A nanobody against a DUF6455 protein

The target is a DUF6455 domain-containing protein from Rhodobacterales, possibly one domain of a longer chain. The site is mostly helical and mixes acidic side chains with leucines and methionines.

Target sequence: MTIREALGSFYAVREARLGQMGDMLDITGAMTALERGLCGDSELQSAVIRCLNCRNDEACKAWLAKAEHGAPPPSFCPNAQLFDGLRPR

Starting nanobody: QVQLQESGGGLVEAGGSLRLSCLGSGLTLSNYYMGWFRQAPGKEREFVASINRHGDRTNYADSVKGRFTISRDNAKNTVYLQMSSLKPEDTAVYYCAGFIPILGWVWGQGTQVTVSS

Predicted starting complex, target first:
Amino acid sequence: MTIREALGSFYAVREARLGQMGDMLDITGAMTALERGLCGDSELQSAVIRCLNCRNDEACKAWLAKAEHGAPPPSFCPNAQLFDGLRPR
Amino acid sequence: QVQLQESGGGLVEAGGSLRLSCLGSGLTLSNYYMGWFRQAPGKEREFVASINRHGDRTNYADSVKGRFTISRDNAKNTVYLQMSSLKPEDTAVYYCAGFIPILGWVWGQGTQVTVSS
């Protein structure tokens, strides 16, 4: 594996994690607030950092595969409080 | 460098149809939540339609529901907005947008849609 291939793999893993974050926002209904501009840039940047440092990747994948649309964010998610606050009431 | 390029806008009579396209370069759109927004002169940009990265869930603004359809073709790295039953109040610059969490919303340059009565 070359240095270029190792760097490519590194970016691919991060892109997949952020795809899961997008799925979480969609399924929980929190994405609606982002479509309306109701989440600040700094809050979103912090959420990205929390997601990239998250050690619950497999639990996240399993939850995303089974969750019904409108479900509250799972307690293992480091962004659960933020996303829950963004959901429609 | 990430870019979204809209195409397909133009002048159309009321009741007509247009299909807008959004091509991604430097970005694999299949990984991201995508949407269309529009801005009429003197108004704030407003949400029009969105589609999740898997293509199995869509949302629409009430003003376009039943008339517009968002779709994606991940093999072509492209998102579409099929607009039907167009009204003069649909006149706006239409923006493709992708939600890329590390960057936030990434916007295209927009394509003008003008609906004449």
């Amino acid at each position: 594996m070359t240095i270029r291939e190792a760097l490519g793999s590194f970016y691919a893993v991060r892109e997949a994690r952020l795809g899961q974050m997008g799925d979480m926002l969609d399924i929980t209904g929190a994405m609606t607030a982002l479509e309306r501009g109701l989440c600040g840039d700094s809050e979103l940047q912090s959420a990205v950092i929390r997601c990239l440092n998250c050690r619950n990747d497999e639990a996240c994948k399993a939850w995303l595969a089974k969750a019904e649309h409108g479900a509250p964010p799972p307690s293992f998610c480091p962004n659960a409080q933020l996303f829950d606050g963004l959901r429609p009431r | 460098q990430v870019q979204l390029q809209e195409s397909g806008g133009g002048l159309v009579e009321a009741g007509g149809s247009l299909r807008l396209s959004c091509l991604g370069s430097g970005l694999t759109l299949s990984n991201y939540y995508m949407g269309w927004f529009r801005q009429a002169p003197g108004k704030e940009r407003e949400f029009v339609a969105s589609i999740n990265r898997h293509g199995d869930r869509t949302n629409y603004a009430d003003s376009v529901k039943g008339r517009f359809t968002i779709s994606r073709d991940n093999a072509k790295n492209t998102v579409y907005l099929q607009m039907s039953s167009l009204k003069p109040e649909d006149t706006a610059v239409y923006y493709c947008a992708g939600f890329i969490p590390i960057l936030g919303w990434v916007w295209g340059q927009g394509t003008q849609v003008t609906v004449s009565s």

Residues are numbered sequentially along each chain, not by an antibody scheme. All the structures and binding outcomes here are computed, and none has been measured.

In the starting model, the binder's Asn31 and Tyr32, in CDR1, hydrogen-bond to target Glu15. Its Tyr33, Ser50, Phe37, Phe47 and Trp105 gather around target Glu35. From CDR2, Arg53 and Arg57 form salt bridges with target Asp23 and Asp26 respectively, while CDR3 covers the target's nonpolar side chains.

The first trial pairs R53H with R57Y in CDR2. If both go ahead, the starting design is predicted to remain the better binder. Both arginines pair with target aspartates, and neither tyrosine nor a mostly neutral histidine supplies the same charge. The variant cannot be placed reliably, so lost charge pairing is an inference, and the blame cannot be divided.

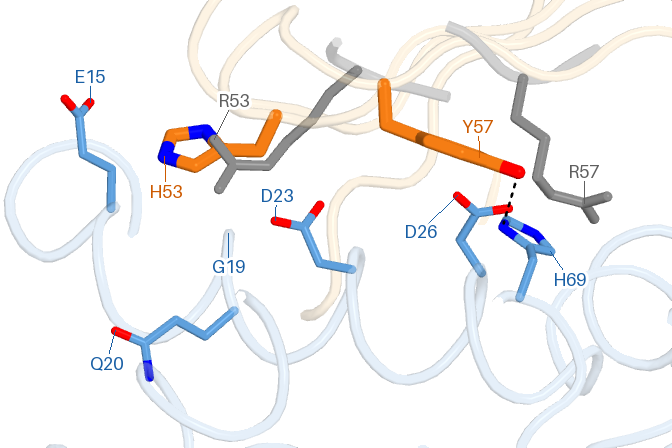
R53H and R57Y, with old side chains in gray, new ones in orange and target residues, including Gly19, Asp23, Asp26 and His69, in blue. These views use one predicted model apiece and draw its polar contacts as dashes; the text goes by what most predictions agree on, which may be fewer bonds.

Trial 2 examines S50V in CDR2, and the result is a large loss in predicted binding. The binder's Ser50 hydrogen-bonds to target Glu35, whereas the valine variant has no well-defined pose. Valine probably crowds the carboxylate with a branched, nonpolar group while depriving it of a donor.

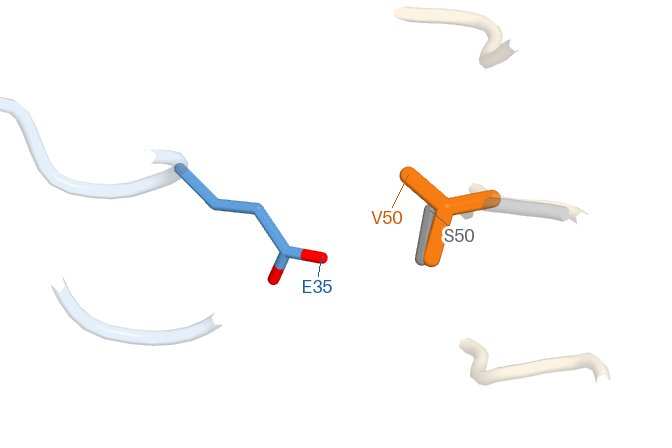
S50V beside target Glu35.

With P101E in CDR3, the binder is predicted to bind more tightly, and this becomes the best design so far. Glutamate keeps proline's contacts with target Leu18 and Met21 and adds a hydrogen bond to the backbone of target Gly22. That bond may explain the gain, perhaps helped by freeing the loop from the proline ring.

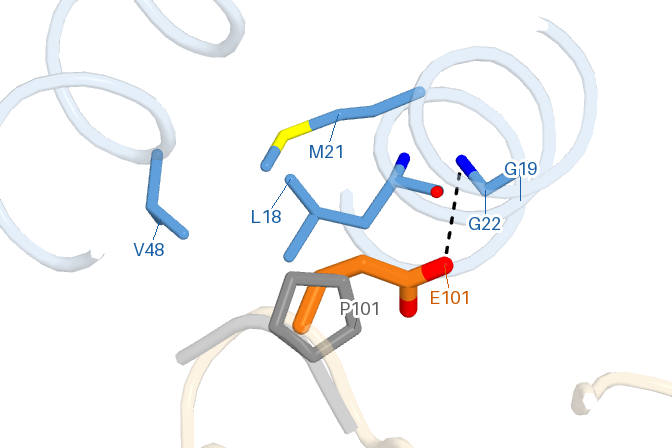
P101E with target Leu18, Met21 and Gly22.

If N52E is added in CDR2, the best design so far is expected to stay far ahead. The binder's Asn52 hydrogen-bonds to target Asp26. The variant's placement is uncertain, but exchanging an amide for a carboxylate beside an aspartate would plausibly turn attraction into repulsion.

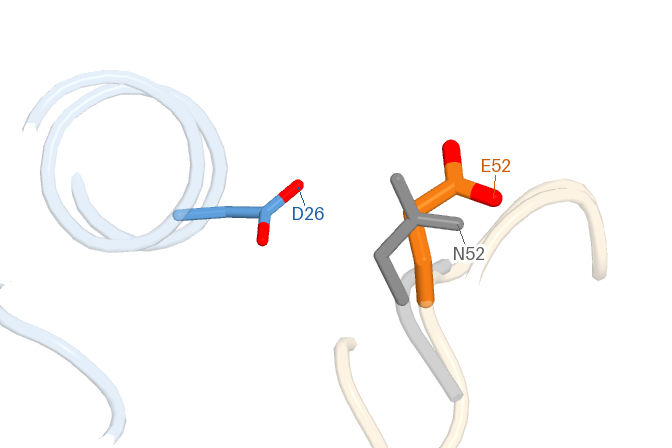
N52E beside target Asp26.

Trial 5 looks at Y33N in CDR1, and predicted binding is about level with the best design so far. Tyrosine rests against target Asp26 and Met31 and hydrogen-bonds to target Glu35. Asparagine instead bonds to the backbone of target Gly22, while the binder's Trp105 picks up target Met31. The changes seem to cancel, and tyrosine stays.

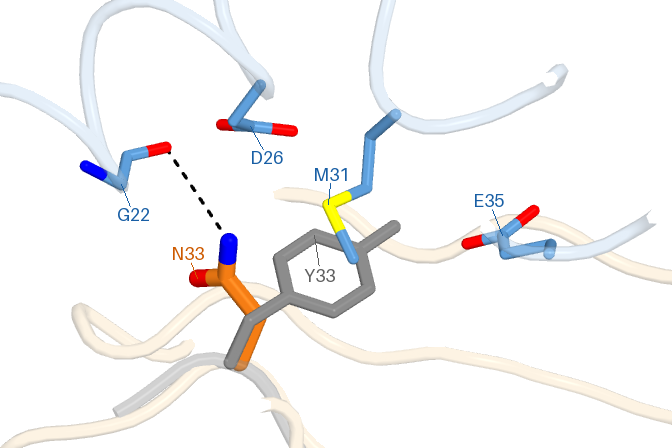
Y33N among target Gly22, Asp26, Met31 and Glu35.

With F99I and L103F together in CDR3, modelled binding is tighter, and both are carried forward. The binder's Phe99 lies against target Leu25, Met31, Leu34 and Leu44, while the smaller isoleucine meets target Met31 and Glu35. Leucine at binder position 103 has no consistent partner, but phenylalanine reaches target Asp41, Leu44, Gln45 and Val48. The binder's Ile100 also settles against target Met21, Gly22 and Leu25, although its His54 loses a hydrogen bond to target Asp23. Broader packing by the loop probably helps, but neither substitution can take the credit alone.

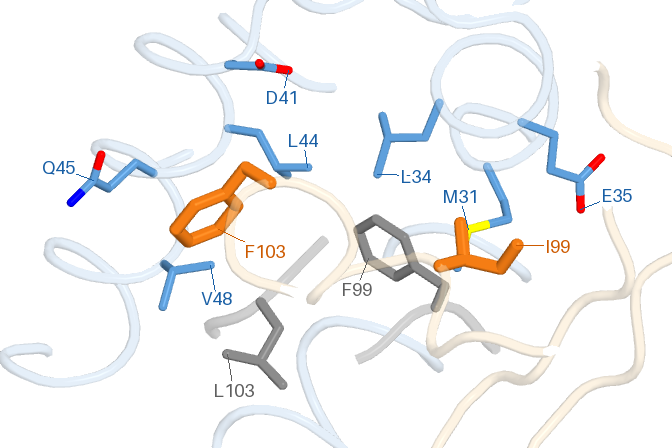
F99I and L103F with target Met31, Glu35, Asp41, Leu44, Gln45 and Val48.

If Y33N is made on this new background, the variant is predicted roughly to match the best design so far. Asparagine keeps tyrosine's contact with target Met31 but not with target Asp26, and the binder's His54 regains its bond to target Asp23. This looks like another even trade, and it is not adopted.

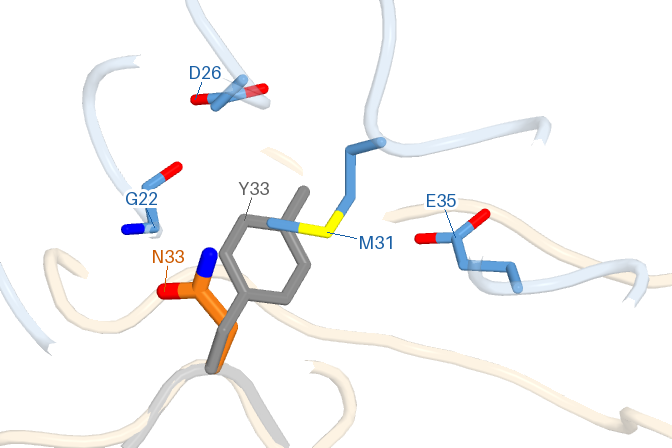
Y33N with target Gly22, Asp26, Met31 and Glu35.

Trial 8 tests R57G in CDR2, and computed binding falls sharply. Arginine lies along target Asp26 and His69, forming a salt bridge with the first and a hydrogen bond with the second. Glycine has no side chain for either job and may also loosen the loop, which could be why no dependable pose emerges.

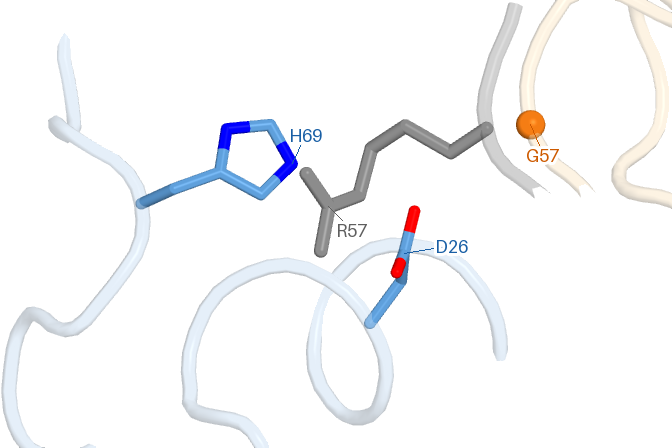
R57G with target Asp26 and His69.

With S30G in CDR1, the binder is predicted to bind far more tightly, and the substitution is kept. Neither serine nor glycine makes a lasting contact with the target, but the pose shifts. The binder's Phe37 gains contact with target Glu35, and its Trp105 with target Leu34 and Leu44. Hydrogen bonds from binder Asn52 to target Asp26 and from binder Asn59 to target Glu35 disappear, as does the contact of binder Ile99 with target Met31. Glycine may permit a backbone conformation that seats the nanobody better, but the contacts alone do not explain so large a gain.

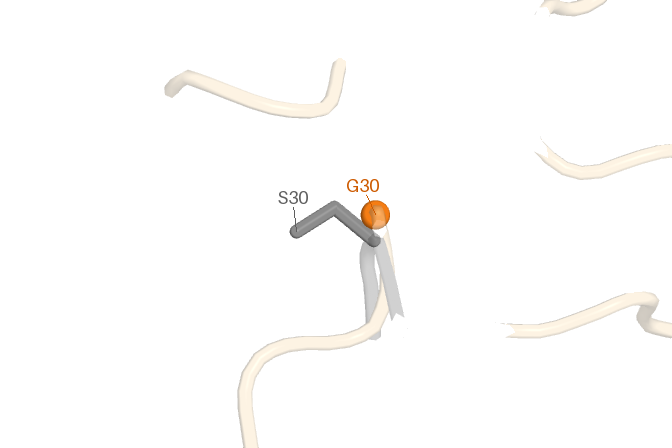
S30G, with no target residue near enough to be drawn.

If Y33N is combined with W105Y in CDR3, the best design so far is expected to be much the better binder. Tryptophan covers target Leu34 and Leu44, whereas tyrosine in its place finds no stable contact. At binder position 33, asparagine keeps target Met31 but trades target Asp26 and Glu35 for the backbone of Gly22. The pose shifts, and the binder's Thr28 loses its backbone hydrogen bond to target Glu15. Since Y33N was neutral earlier, suspicion falls on losing the large indole ring, though neither substitution is isolated on this background.

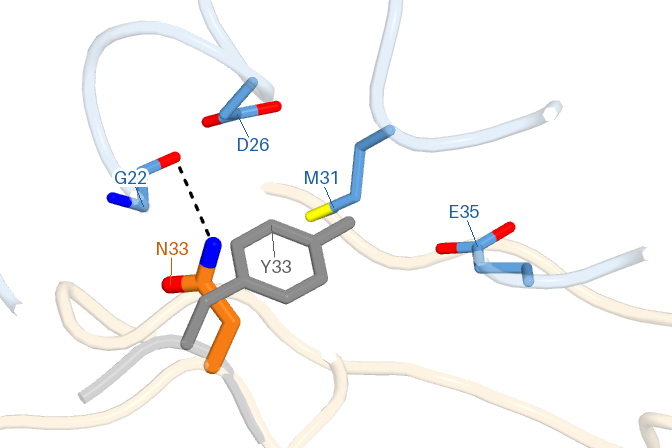
Y33N near target Gly22, Asp26, Met31 and Glu35.

Trial 11 examines H54Y in CDR2 with G104E in CDR3, and the result is a large predicted loss. The binder's His54 has no regular partner by now, and its Gly104 only grazes target Leu44 and Val48. A carboxylate might sit poorly by those nonpolar residues, but with paired substitutions and no trustworthy pose, the cause stays open.

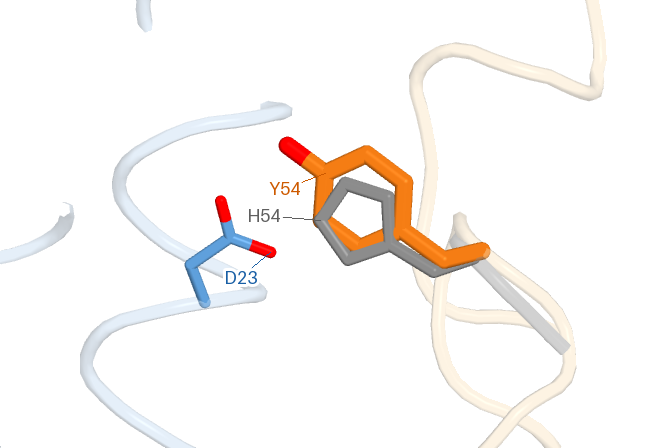
H54Y near target Asp23, with the variant laid onto the earlier design's pose.

With L27I in CDR1 and R53Y in CDR2, the binder is modelled as binding far less tightly. Its Leu27 merely brushes target Glu15, while its Arg53 lies against target Gly19 and pairs with target Asp23. The variant has no clear placement. The lost charge is the likelier cause, although this trial cannot separate the substitutions.

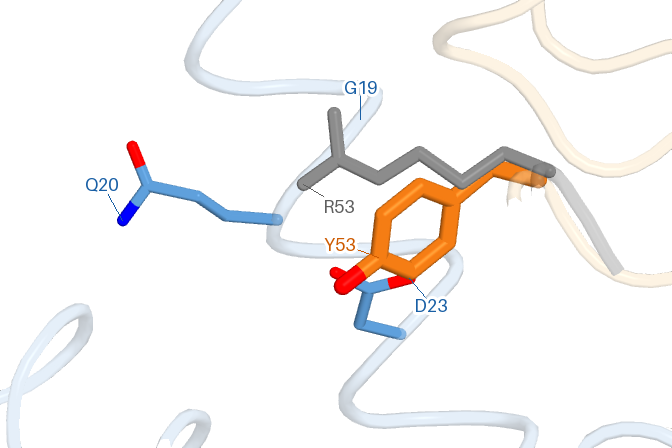
R53Y near target Gly19, Gln20 and Asp23, with the variant laid onto the earlier design's pose.

If R57P goes ahead, predicted binding drops far below that of the best design so far. Proline retains none of arginine's hold on target Asp26 and His69. New contacts elsewhere, including a salt bridge from binder Glu101 to target Arg14, evidently do not compensate. Flexible glycine and rigid proline both fare badly here, which points to the missing arginine side chain.

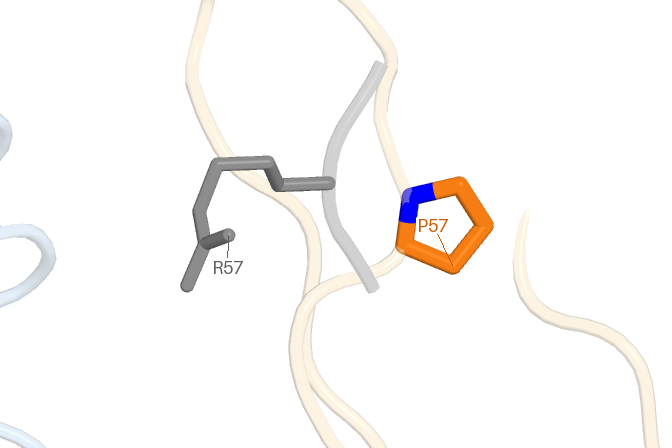
R57P, with the old binder laid onto the new pose and no target residue near enough to be drawn.

Trial 14 tests I102Y in CDR3, and the predicted result is parity, so isoleucine stays. Isoleucine skims target Gln45 and Val48, and tyrosine extends that light touch to target Ile49 and Leu52. The bridge from binder Glu101 to target Arg14 appears again, without net benefit. This position seems too peripheral for the extra bulk to matter.

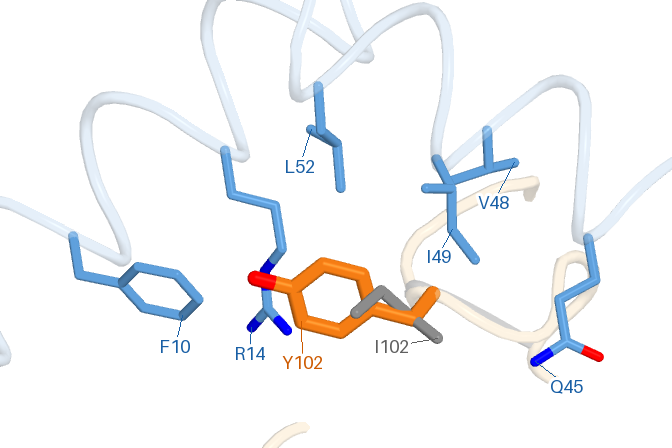
I102Y with target Arg14, Gln45, Val48, Ile49 and Leu52.

With N31T in CDR1, the binder is expected to bind about as tightly, and the substitution is not kept. Asparagine sits against target Glu15 and hydrogen-bonds to it, while threonine makes only glancing contact with target Glu15 and Gly19. A new hydrogen bond from binder Arg53 to the backbone of target Gly19 may offset the loss.

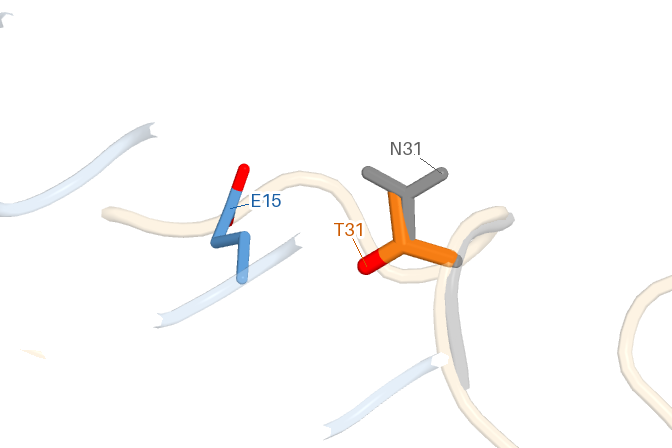
N31T beside target Glu15.

If G104Y is made in CDR3, the best design so far remains the stronger predicted binder by a wide margin. Where glycine lies lightly against target Leu44 and Val48, tyrosine hydrogen-bonds to target Arg14 in a shifted pose. Some contacts return, including binder Asn52 with target Asp26, but the binder's Tyr33 and Phe37 let go of target Glu35, and its Thr28 of target Glu15. Making room for the ring probably unseats the binder.

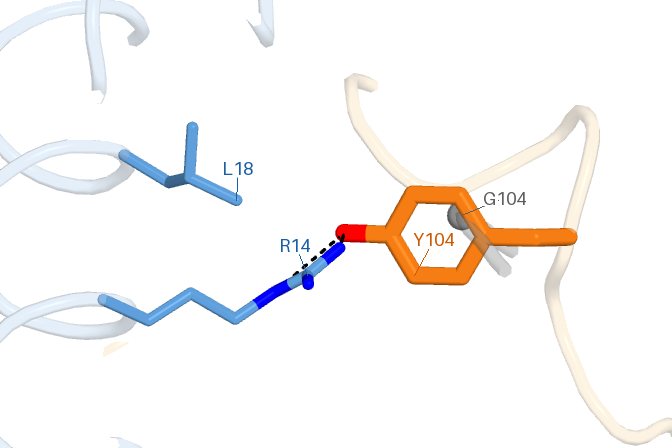
G104Y with target Arg14 and Leu18, the old binder laid onto the new pose.

Trial 17 examines R53Y alone, and the result is a large loss in computed binding. The variant again lacks a reliable pose, so this substitution does the damage even without L27I. An aromatic ring might cover target Gly19 as arginine does, but it cannot replace the salt bridge to target Asp23.

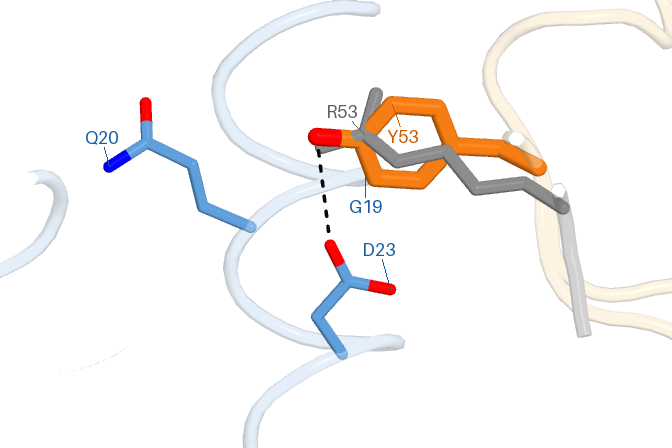
R53Y with target Gly19, Gln20 and Asp23.

With Y32D in CDR1 and R53Q in CDR2, predicted binding is far weaker. Tyrosine's contact with target Glu15 and arginine's with target Gly19 and Asp23 give way to a different pose, in which both new residues hydrogen-bond through their backbones to the target's Asn53. Adding an acid and removing a base probably makes this acidic site less welcoming, though their separate shares are unknown.

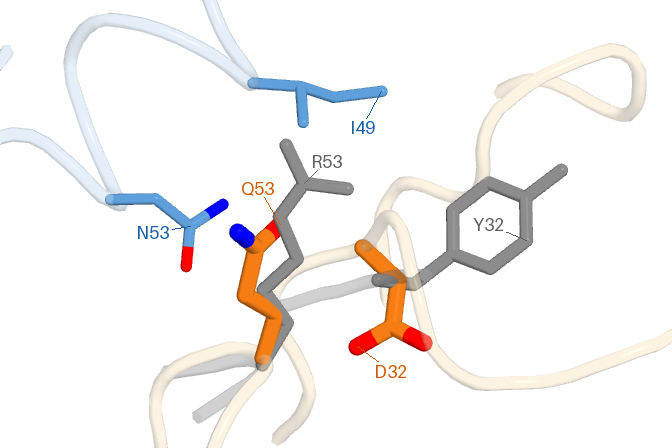
Y32D and R53Q with target Ile49 and Asn53, the old binder laid onto the new pose.

The best design overall carries S30G, F99I, P101E and L103F. It is predicted to bind far better than the start, and its interface is modelled with confidence.

Final nanobody: QVQLQESGGGLVEAGGSLRLSCLGSGLTLGNYYMGWFRQAPGKEREFVASINRHGDRTNYADSVKGRFTISRDNAKNTVYLQMSSLKPEDTAVYYCAGIIEIFGWVWGQGTQVTVSS

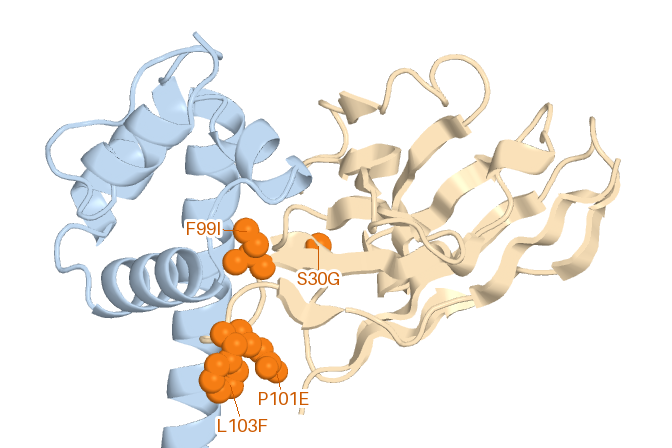
The whole final complex, with the target in pale blue, the binder in pale orange and side chains that differ from the start as orange spheres.

The predictions favor a binder that meets this target's acids with positive charge and hydrogen-bond donors. That means arginines at binder positions 53 and 57, facing target Asp23 and Asp26, and a small donor, serine, at 50, which joins binder Tyr33, Phe37 and Phe47 around target Glu35. The binder's Thr28 backbone, Asn31 and Tyr32 hold target Glu15. There is some latitude in CDR1, where threonine at 31 or asparagine at 33, each alone, makes little difference.

In CDR3, the predictions favor glutamate over proline at 101, isoleucine at 99 together with phenylalanine at 103, and probably tryptophan at 105 over target Leu34 and Leu44. They also favor glycine at binder positions 30 and 104, apparently for how it lets the loops sit. They disfavor removing either arginine, placing valine at 50 or an acid at 52, and adding bulk at 104.